# Fitting a nanobody to a GntR-type helix-turn-helix domain

A protein surface that mixes charged and oily side chains poses two problems at once. A binder has to cover the nonpolar patches, and it has to offer a partner to any polar group it takes away from water. Here the surface belongs to an HTH gntR-type domain-containing protein from a Deltaproteobacteria bacterium, and the binder is a 120-residue nanobody.

Target sequence: MERISLSEWVYFRLKKAIEGGAIKPGTRLMEVHLARKLGVSRTPVREALLRLVSEGCVKWVPFRGFYVRGEKDGGPLGPQGPARRSP

Starting nanobody: QVQLQESGGGLVQAGGSLRLSCAASGSTSSILVMGWYRQAPGKEREQVAGIINFGTTSYADSVKGRFTISRDNDTVYLQMNSLKPEDTAVYYCAASLPDDNIDSGEPAYWGQGTQVTVSS

In silico complex, binder last:
């Protein structure tokens, strides 16, 4: 069994909280706040948030941060089409 | 200190295209976020596009489908197609490093700006 990375651990905690309603739609997810609350560095938090963005659970606003989506607005490929690739 | 230098601005007719470039130099260890802002006369500076790392992008609604941001090392590009007179503005490159607070609401570094003028 491979060990779970810190970024995977953060990802599952956030995804569970979002899907379970503990973190509500529109909530701003601050990298520094989450890092402090979870006792990890900012890097695994950033990696987890970016994964959630690629899955459509979270949106990213440059230099402002990450926000929980209320629903899959316009679908995963909206008006940007195939140019939207996950990292 | 990071320095950002924009290029590629100019005058273009409506419907035309321009490609902006922004090269980062100085004390860069690894730039995490790069992006573009613009400011039209008498208006507040507004976000146009951003890229985190080398993959995740985001765009203002007003430019979606017309503008494409991309990044190669410490250079970021903005391909602007189907330009409209309302795209006329000074375009600013912006960046933040991994140690900067990327959700502070402000970029850590700004370029000097490059003028884009779209005539009808």

All structures and binding effects here are computational estimates that experiments would have to confirm. Residues are numbered sequentially along each chain, without an antibody numbering scheme. Each step edits the best design so far and is compared with it. At the outset, the nanobody has no reliably predicted position on the target.

## 1. G50R + I52T + P107K

These edits put an arginine and a threonine into CDR2 and a lysine into CDR3, at positions with no contacts that can yet be assigned. The modelled interface deteriorates, and the edits are dropped. The placement remains uncertain, and the effects of the three cannot be separated.

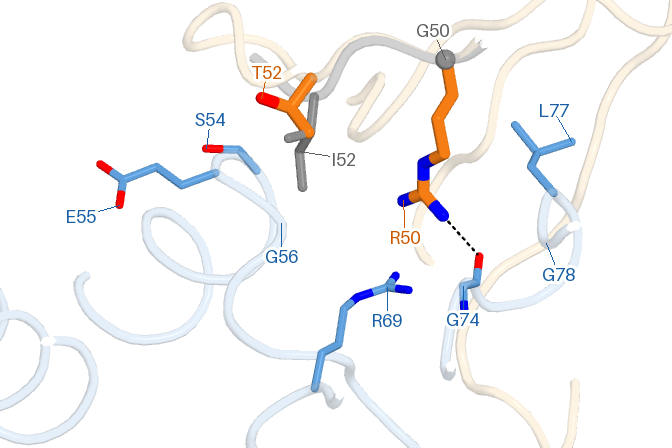
G50R and I52T near target S54, E55 and R69, with the old binder overlaid on the new pose; old side chains are gray, new ones orange and target residues blue. Each close-up shows one of several predicted models, with close polar atoms joined by dashes; the discussion ignores those that don't recur across predictions.

## 2. P98W

In CDR3, a backbone-restraining proline with no established partner becomes a large aromatic residue. The modelled interface deteriorates, so P98 stays. Tryptophan offers plenty of surface to bury, but no dependable docking emerges to show where it would go.

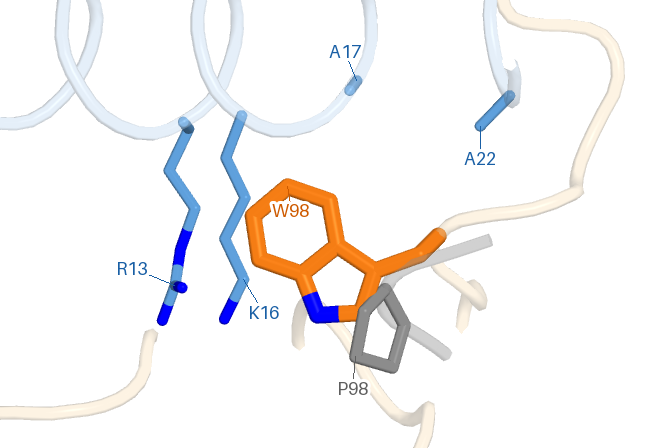
P98W near target R13, K16 and A17, with the old binder overlaid on the new pose.

## 3. N101D

This CDR3 edit swaps an amide, whose contacts are unknown, for an acid of nearly the same shape. Aspartate is set aside because the modelled interface deteriorates. With the complex still unsettled, no contact explains the loss.

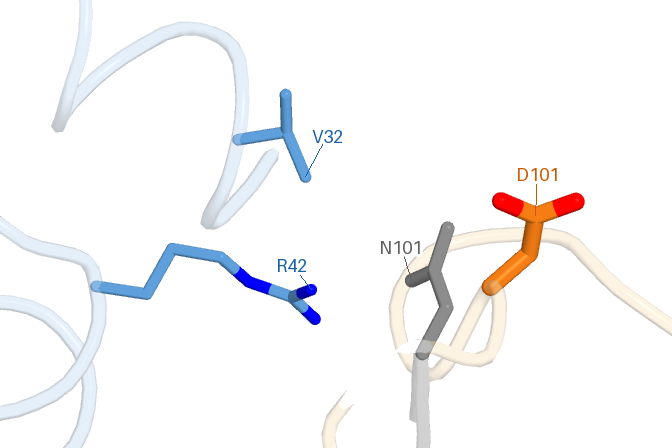
N101D with target V32 and R42.

## 4. G50L

The glycine in CDR2, still without a defined partner, receives a branched hydrocarbon side chain. The modelled interface deteriorates and glycine is kept. Leucine yields no trustworthy binding geometry from which to read a cause.

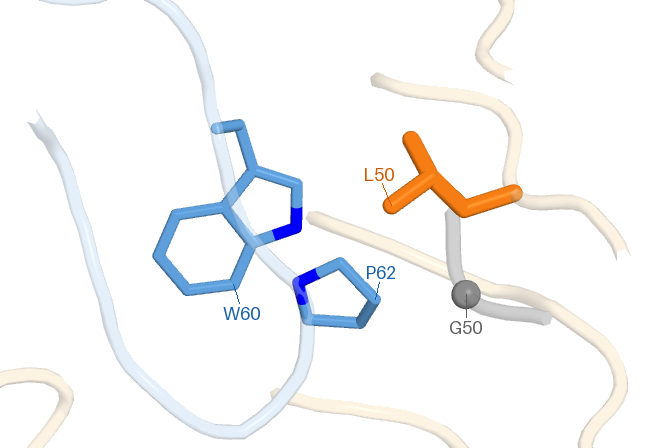
G50L with target W60 and P62.

## 5. T57R

A short polar CDR2 residue with no known contact gives way to a long, positive one. The modelled interface deteriorates, leaving T57 in place. Added positive charge might suit this arginine-rich target poorly, but the docking is too uncertain to identify any repulsion.

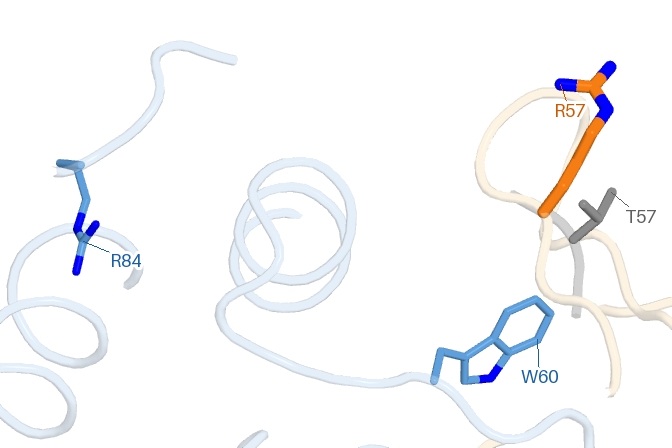
T57R with target W60 and R84.

## 6. G50S

Serine adds just a small hydroxyl-bearing side chain to the same CDR2 glycine. The modelled interface deteriorates, and the edit is discarded. The nanobody still lacks a clear position, though the result suggests that great bulk is not the only difficulty at this residue.

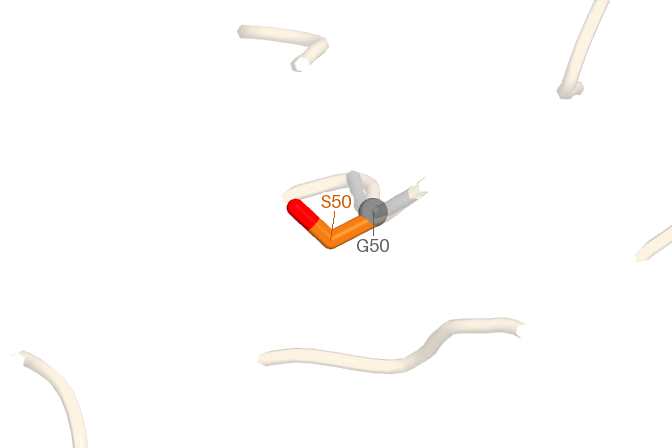
G50S, with the old binder overlaid on the new pose and no target residue near enough to draw.

## 7. G50V

Valine is compact, nonpolar and generally comfortable in a β-strand. In place of G50, it makes the modelled interface deteriorate and is not retained. There are no reliable contacts to inspect, but both polar and nonpolar replacements have now fallen short of glycine.

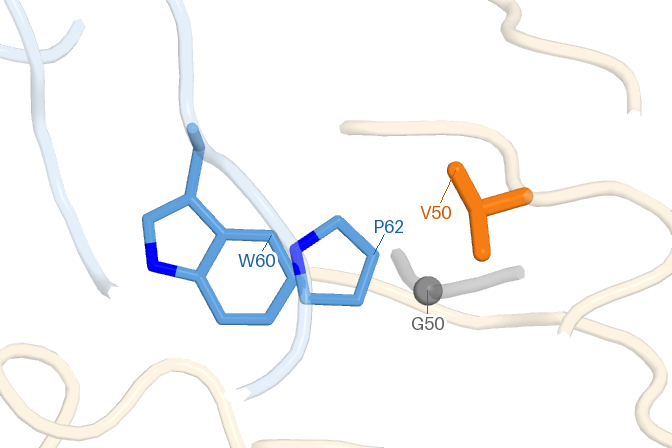
G50V with target W60 and P62.

## 8. I52N

An oily CDR2 side chain with no assignable contacts becomes a polar amide. The modelled interface is essentially unchanged, and I52 stays. Since neither version docks convincingly, the tie says little about what this position needs in a settled complex.

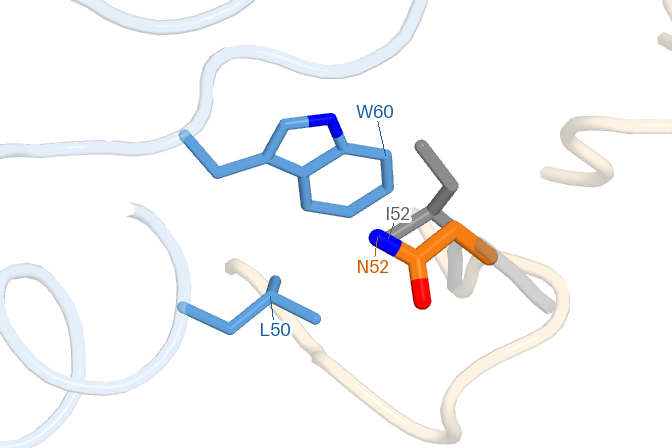
I52N near target L50 and W60, with the old binder overlaid on the new pose.

## 9. P98E

The CDR3 proline, still without a known partner, is replaced by a flexible, negative glutamate. The modelled interface improves greatly, and this becomes the best design so far.

The nanobody now has a credible position, with E98 just grazing the target's helical R42 and R46. Attraction to those arginines may help orient the loop, although such light contact hardly explains the whole gain. Tryptophan also removed the proline and did not help, which points to something particular to glutamate, probably its charge.

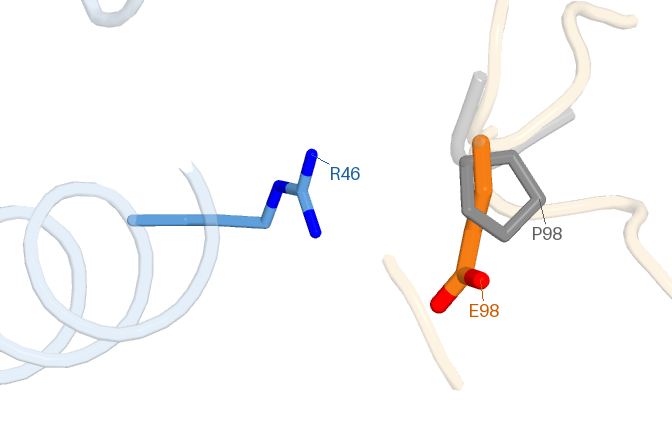
P98E with target R46.

## 10. L32P + G55R + S96L

Before these edits, L32 in CDR1 rests against target R46, G55 in CDR2 has no lasting contact, and S96 in CDR3 lies against target F63. The modelled interface improves, and all three are carried forward.

P32 keeps the contact with R46, R55 forms a salt bridge with target E47, and L96 meets F63 with a more hydrophobic side chain. Elsewhere, binder N53 settles against target L50, while binder D103 gains packing with target E31 and a hydrogen bond to the backbone of target V32. In exchange, D103 leaves target G65, and backbone hydrogen bonds from binder D100 to target R42 and from binder G105 to target F63 disappear. Better cover for the phenyl ring, the new charge pair or a stiffer CDR1 could each contribute, but none is tested alone.

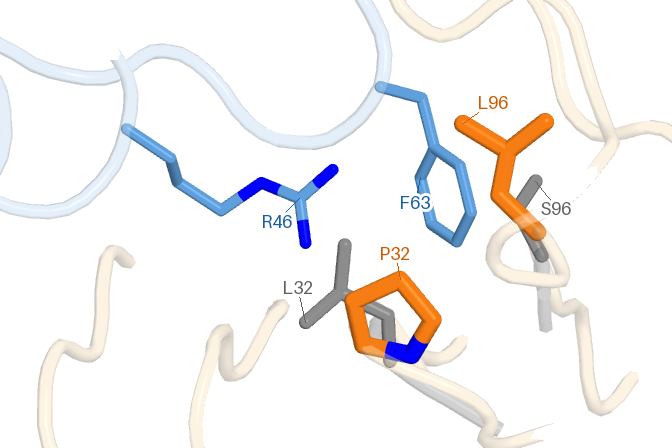
L32P and S96L with target R46 and F63.

## 11. V33F

V33 in CDR1 sits against the target's aromatic W60 and F63, and this edit gives it a ring of its own. The modelled interface deteriorates sharply, so valine stays. The variant can no longer be placed with confidence. Aromatic rings often pack well together, but valine probably fills the available space already.

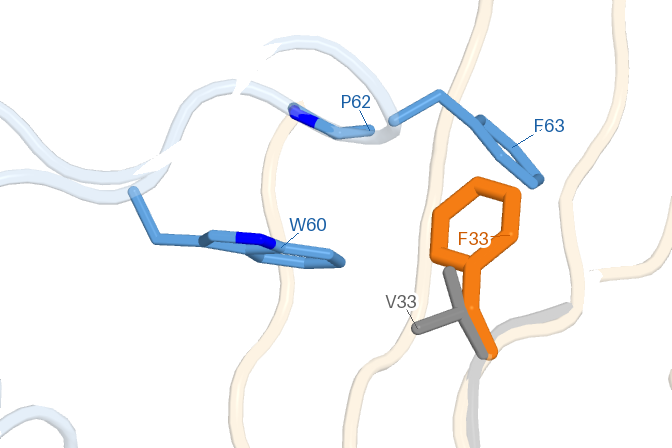
V33F with target W60, P62 and F63, the variant overlaid on the earlier design's pose.

## 12. G50R

Arginine now replaces the CDR2 glycine on its own, in a complex where G50 lightly brushes target W60 and P62. The edit is rejected, as the modelled interface deteriorates severely and the docking becomes unreliable. Leucine, serine and valine also lost ground here in the starting design. One reading that fits them all is that glycine leaves room for the target to approach, and any side chain intrudes.

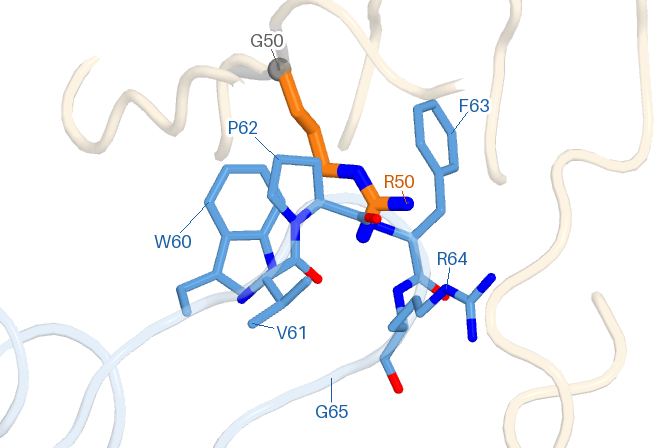
G50R beside target W60 through G65, the variant overlaid on the earlier design's pose.

## 13. L97S

L97 in CDR3 makes no persistent contact with the target, and serine makes this position smaller and polar. The modelled interface improves, giving a new best design so far. S97 has no regular partner either, so its contacts do not explain the gain. It may act indirectly, by changing how the loop presents the neighbouring L96 and E98.

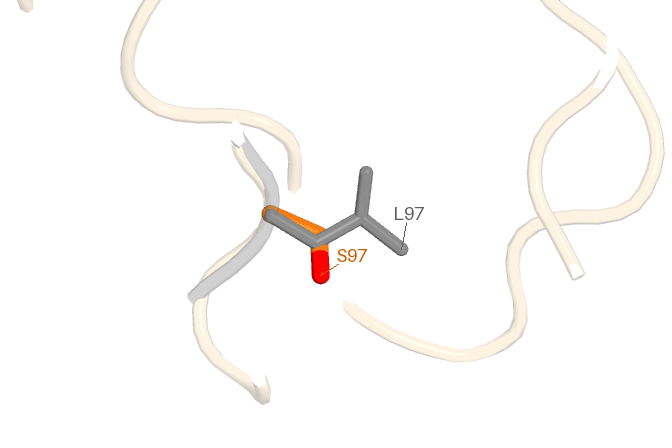
L97S, with the old binder overlaid on the new pose and no target residue near enough to draw.

## 14. D103F

Phenylalanine replaces a well-connected CDR3 aspartate. D103 lies against target M30 and V32, hydrogen-bonds to the backbone of target E31 and V32, and uses its own backbone to bond with target R28. The modelled interface deteriorates markedly, and aspartate is kept.

No convincing complex remains. A carboxylate can accept hydrogen bonds from backbone NH groups at the start of a helix, which is probably its job here. A phenyl ring cannot, however oily the neighbours are.

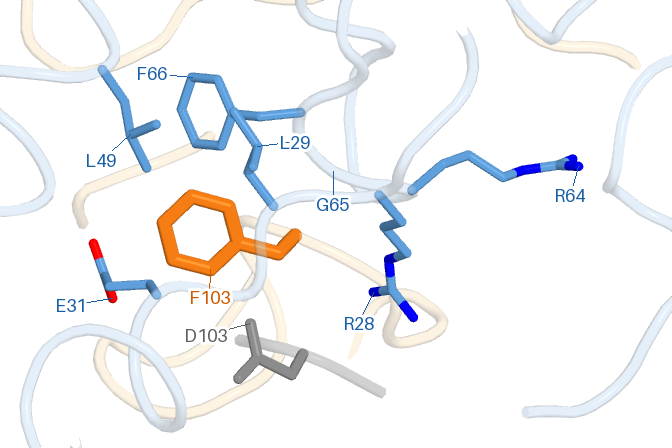
D103F near target R28, E31 and F66, the variant overlaid on the earlier design's pose.

## 15. D103W

The same aspartate, with its bonds to the target backbone, is exchanged for tryptophan, whose ring carries an NH group. Again the modelled interface deteriorates steeply and the predicted placement dissolves, so D103 stays. That NH donates hydrogen bonds where aspartate accepts them. Both aromatic variants are consistent with a need for a small acceptor, though they do not separate lost bonding from excess bulk.

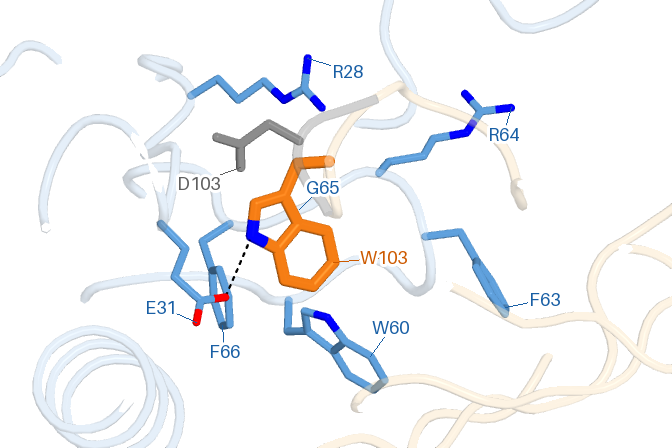
D103W with target R28, E31, W60 and F63.

## 16. I51Y

I51 in CDR2 makes only glancing contact with target W60, and tyrosine is larger and more polar. The modelled interface deteriorates heavily, and the edit is abandoned. The variant has no dependable position on the target. This residue commonly points into a nanobody's core, so tyrosine may distort the support beneath CDR2.

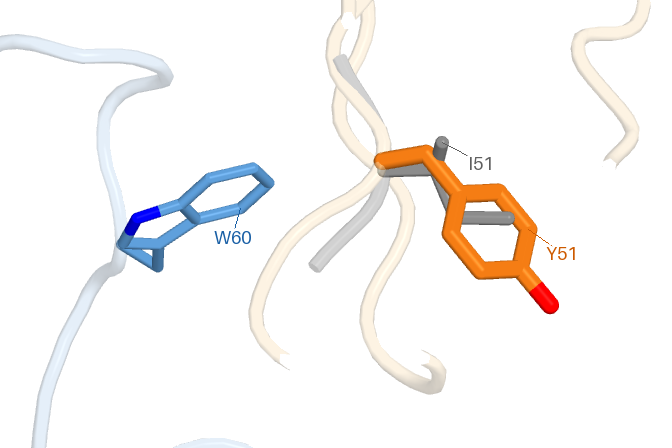
I51Y with target W60, the variant overlaid on the earlier design's pose.

## 17. G105K

G105 in CDR3 skims target R28, F63 and R64, and lysine adds length and positive charge. The modelled interface holds about level, so the best design so far keeps its glycine. K105 packs against R28 but also brings like charges together. The added contact and the repulsion may roughly cancel.

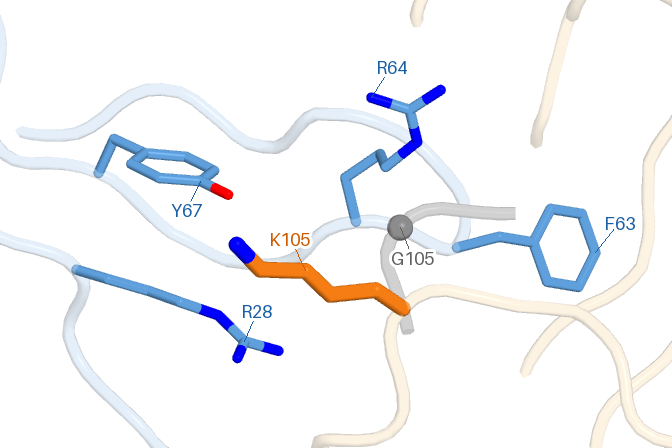
G105K with target R28, F63, R64 and Y67.

## 18. I51L + G105I + P107N

These edits alter I51 in CDR2, at the edge of target W60, and two CDR3 residues: G105, which brushes target R28, F63 and R64, and P107, which rests on F63. The modelled interface deteriorates, and none is adopted.

The nanobody shifts on the target. L51 still only grazes W60, I105 gains packing and a backbone hydrogen bond with F63, and N107 loses steady contact. New hydrogen bonds join binder Y37 to the backbone of target P62 and the backbone of binder D100 to target R42, while binder I102 meets target R46. However, binder D103 lets go of target V32, and binder E106 loses its backbone bond with F63. The lost contacts seem to outweigh the new ones, though no single edit can be blamed.

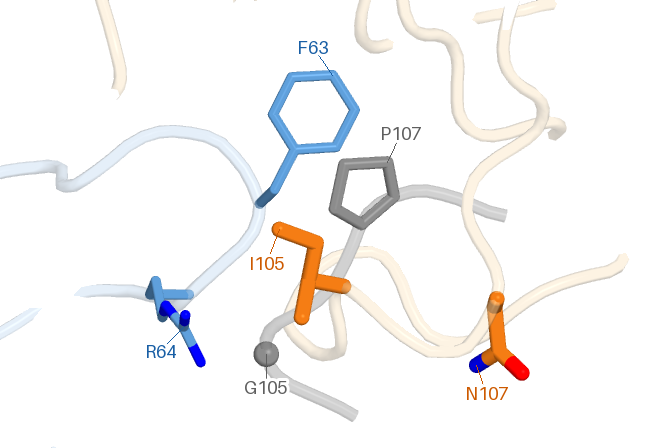
G105I and P107N with target F63 and R64, the old binder overlaid on the new pose.

## The resulting design

The best design overall comes from step 13 and carries L32P + G55R + S96L + L97S + P98E. Its modelled interface is confidently placed and greatly improved over the start.

Final nanobody: QVQLQESGGGLVQAGGSLRLSCAASGSTSSIPVMGWYRQAPGKEREQVAGIINFRTTSYADSVKGRFTISRDNDTVYLQMNSLKPEDTAVYYCAALSEDDNIDSGEPAYWGQGTQVTVSS

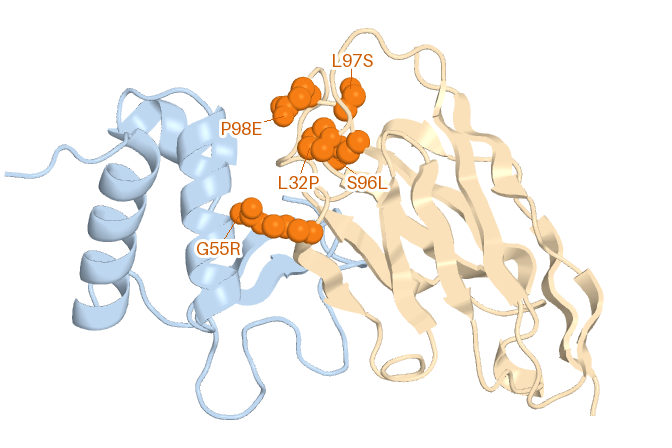
The whole final complex, with the target pale blue, the binder pale orange and side chains that differ from the start as orange spheres.

## What this target wants from a binder

The predictions favor close, largely nonpolar packing around the target's W60, P62 and F63. Binder V33, Y37, A94, L96 and P107 gather around F63, whose backbone bonds with that of binder E106. Binder Q47 and S58 supply hydrogen bonds to the backbone of P62 and W60, respectively. Binder I52 bridges target W60, R46 and L50, with binder N53 and T56 also covering L50 and binder P32 resting on R46.

They also favor two well-placed acids in CDR3. E98, the edit with the largest predicted gain, forms salt bridges with target R42 and R46 in the final model. D103 holds the backbone of target E31 and V32. Negative charge is not helpful everywhere, as N101D shows, and R55's salt bridge with target E47 does not appear in the final interface.

Away from direct contact, the models prefer serine to leucine at binder position 97. They argue against aromatic replacements at positions 33, 51, 98 and 103, against every side chain tried at G50, and against trading the established CDR3 contacts for new ones nearby.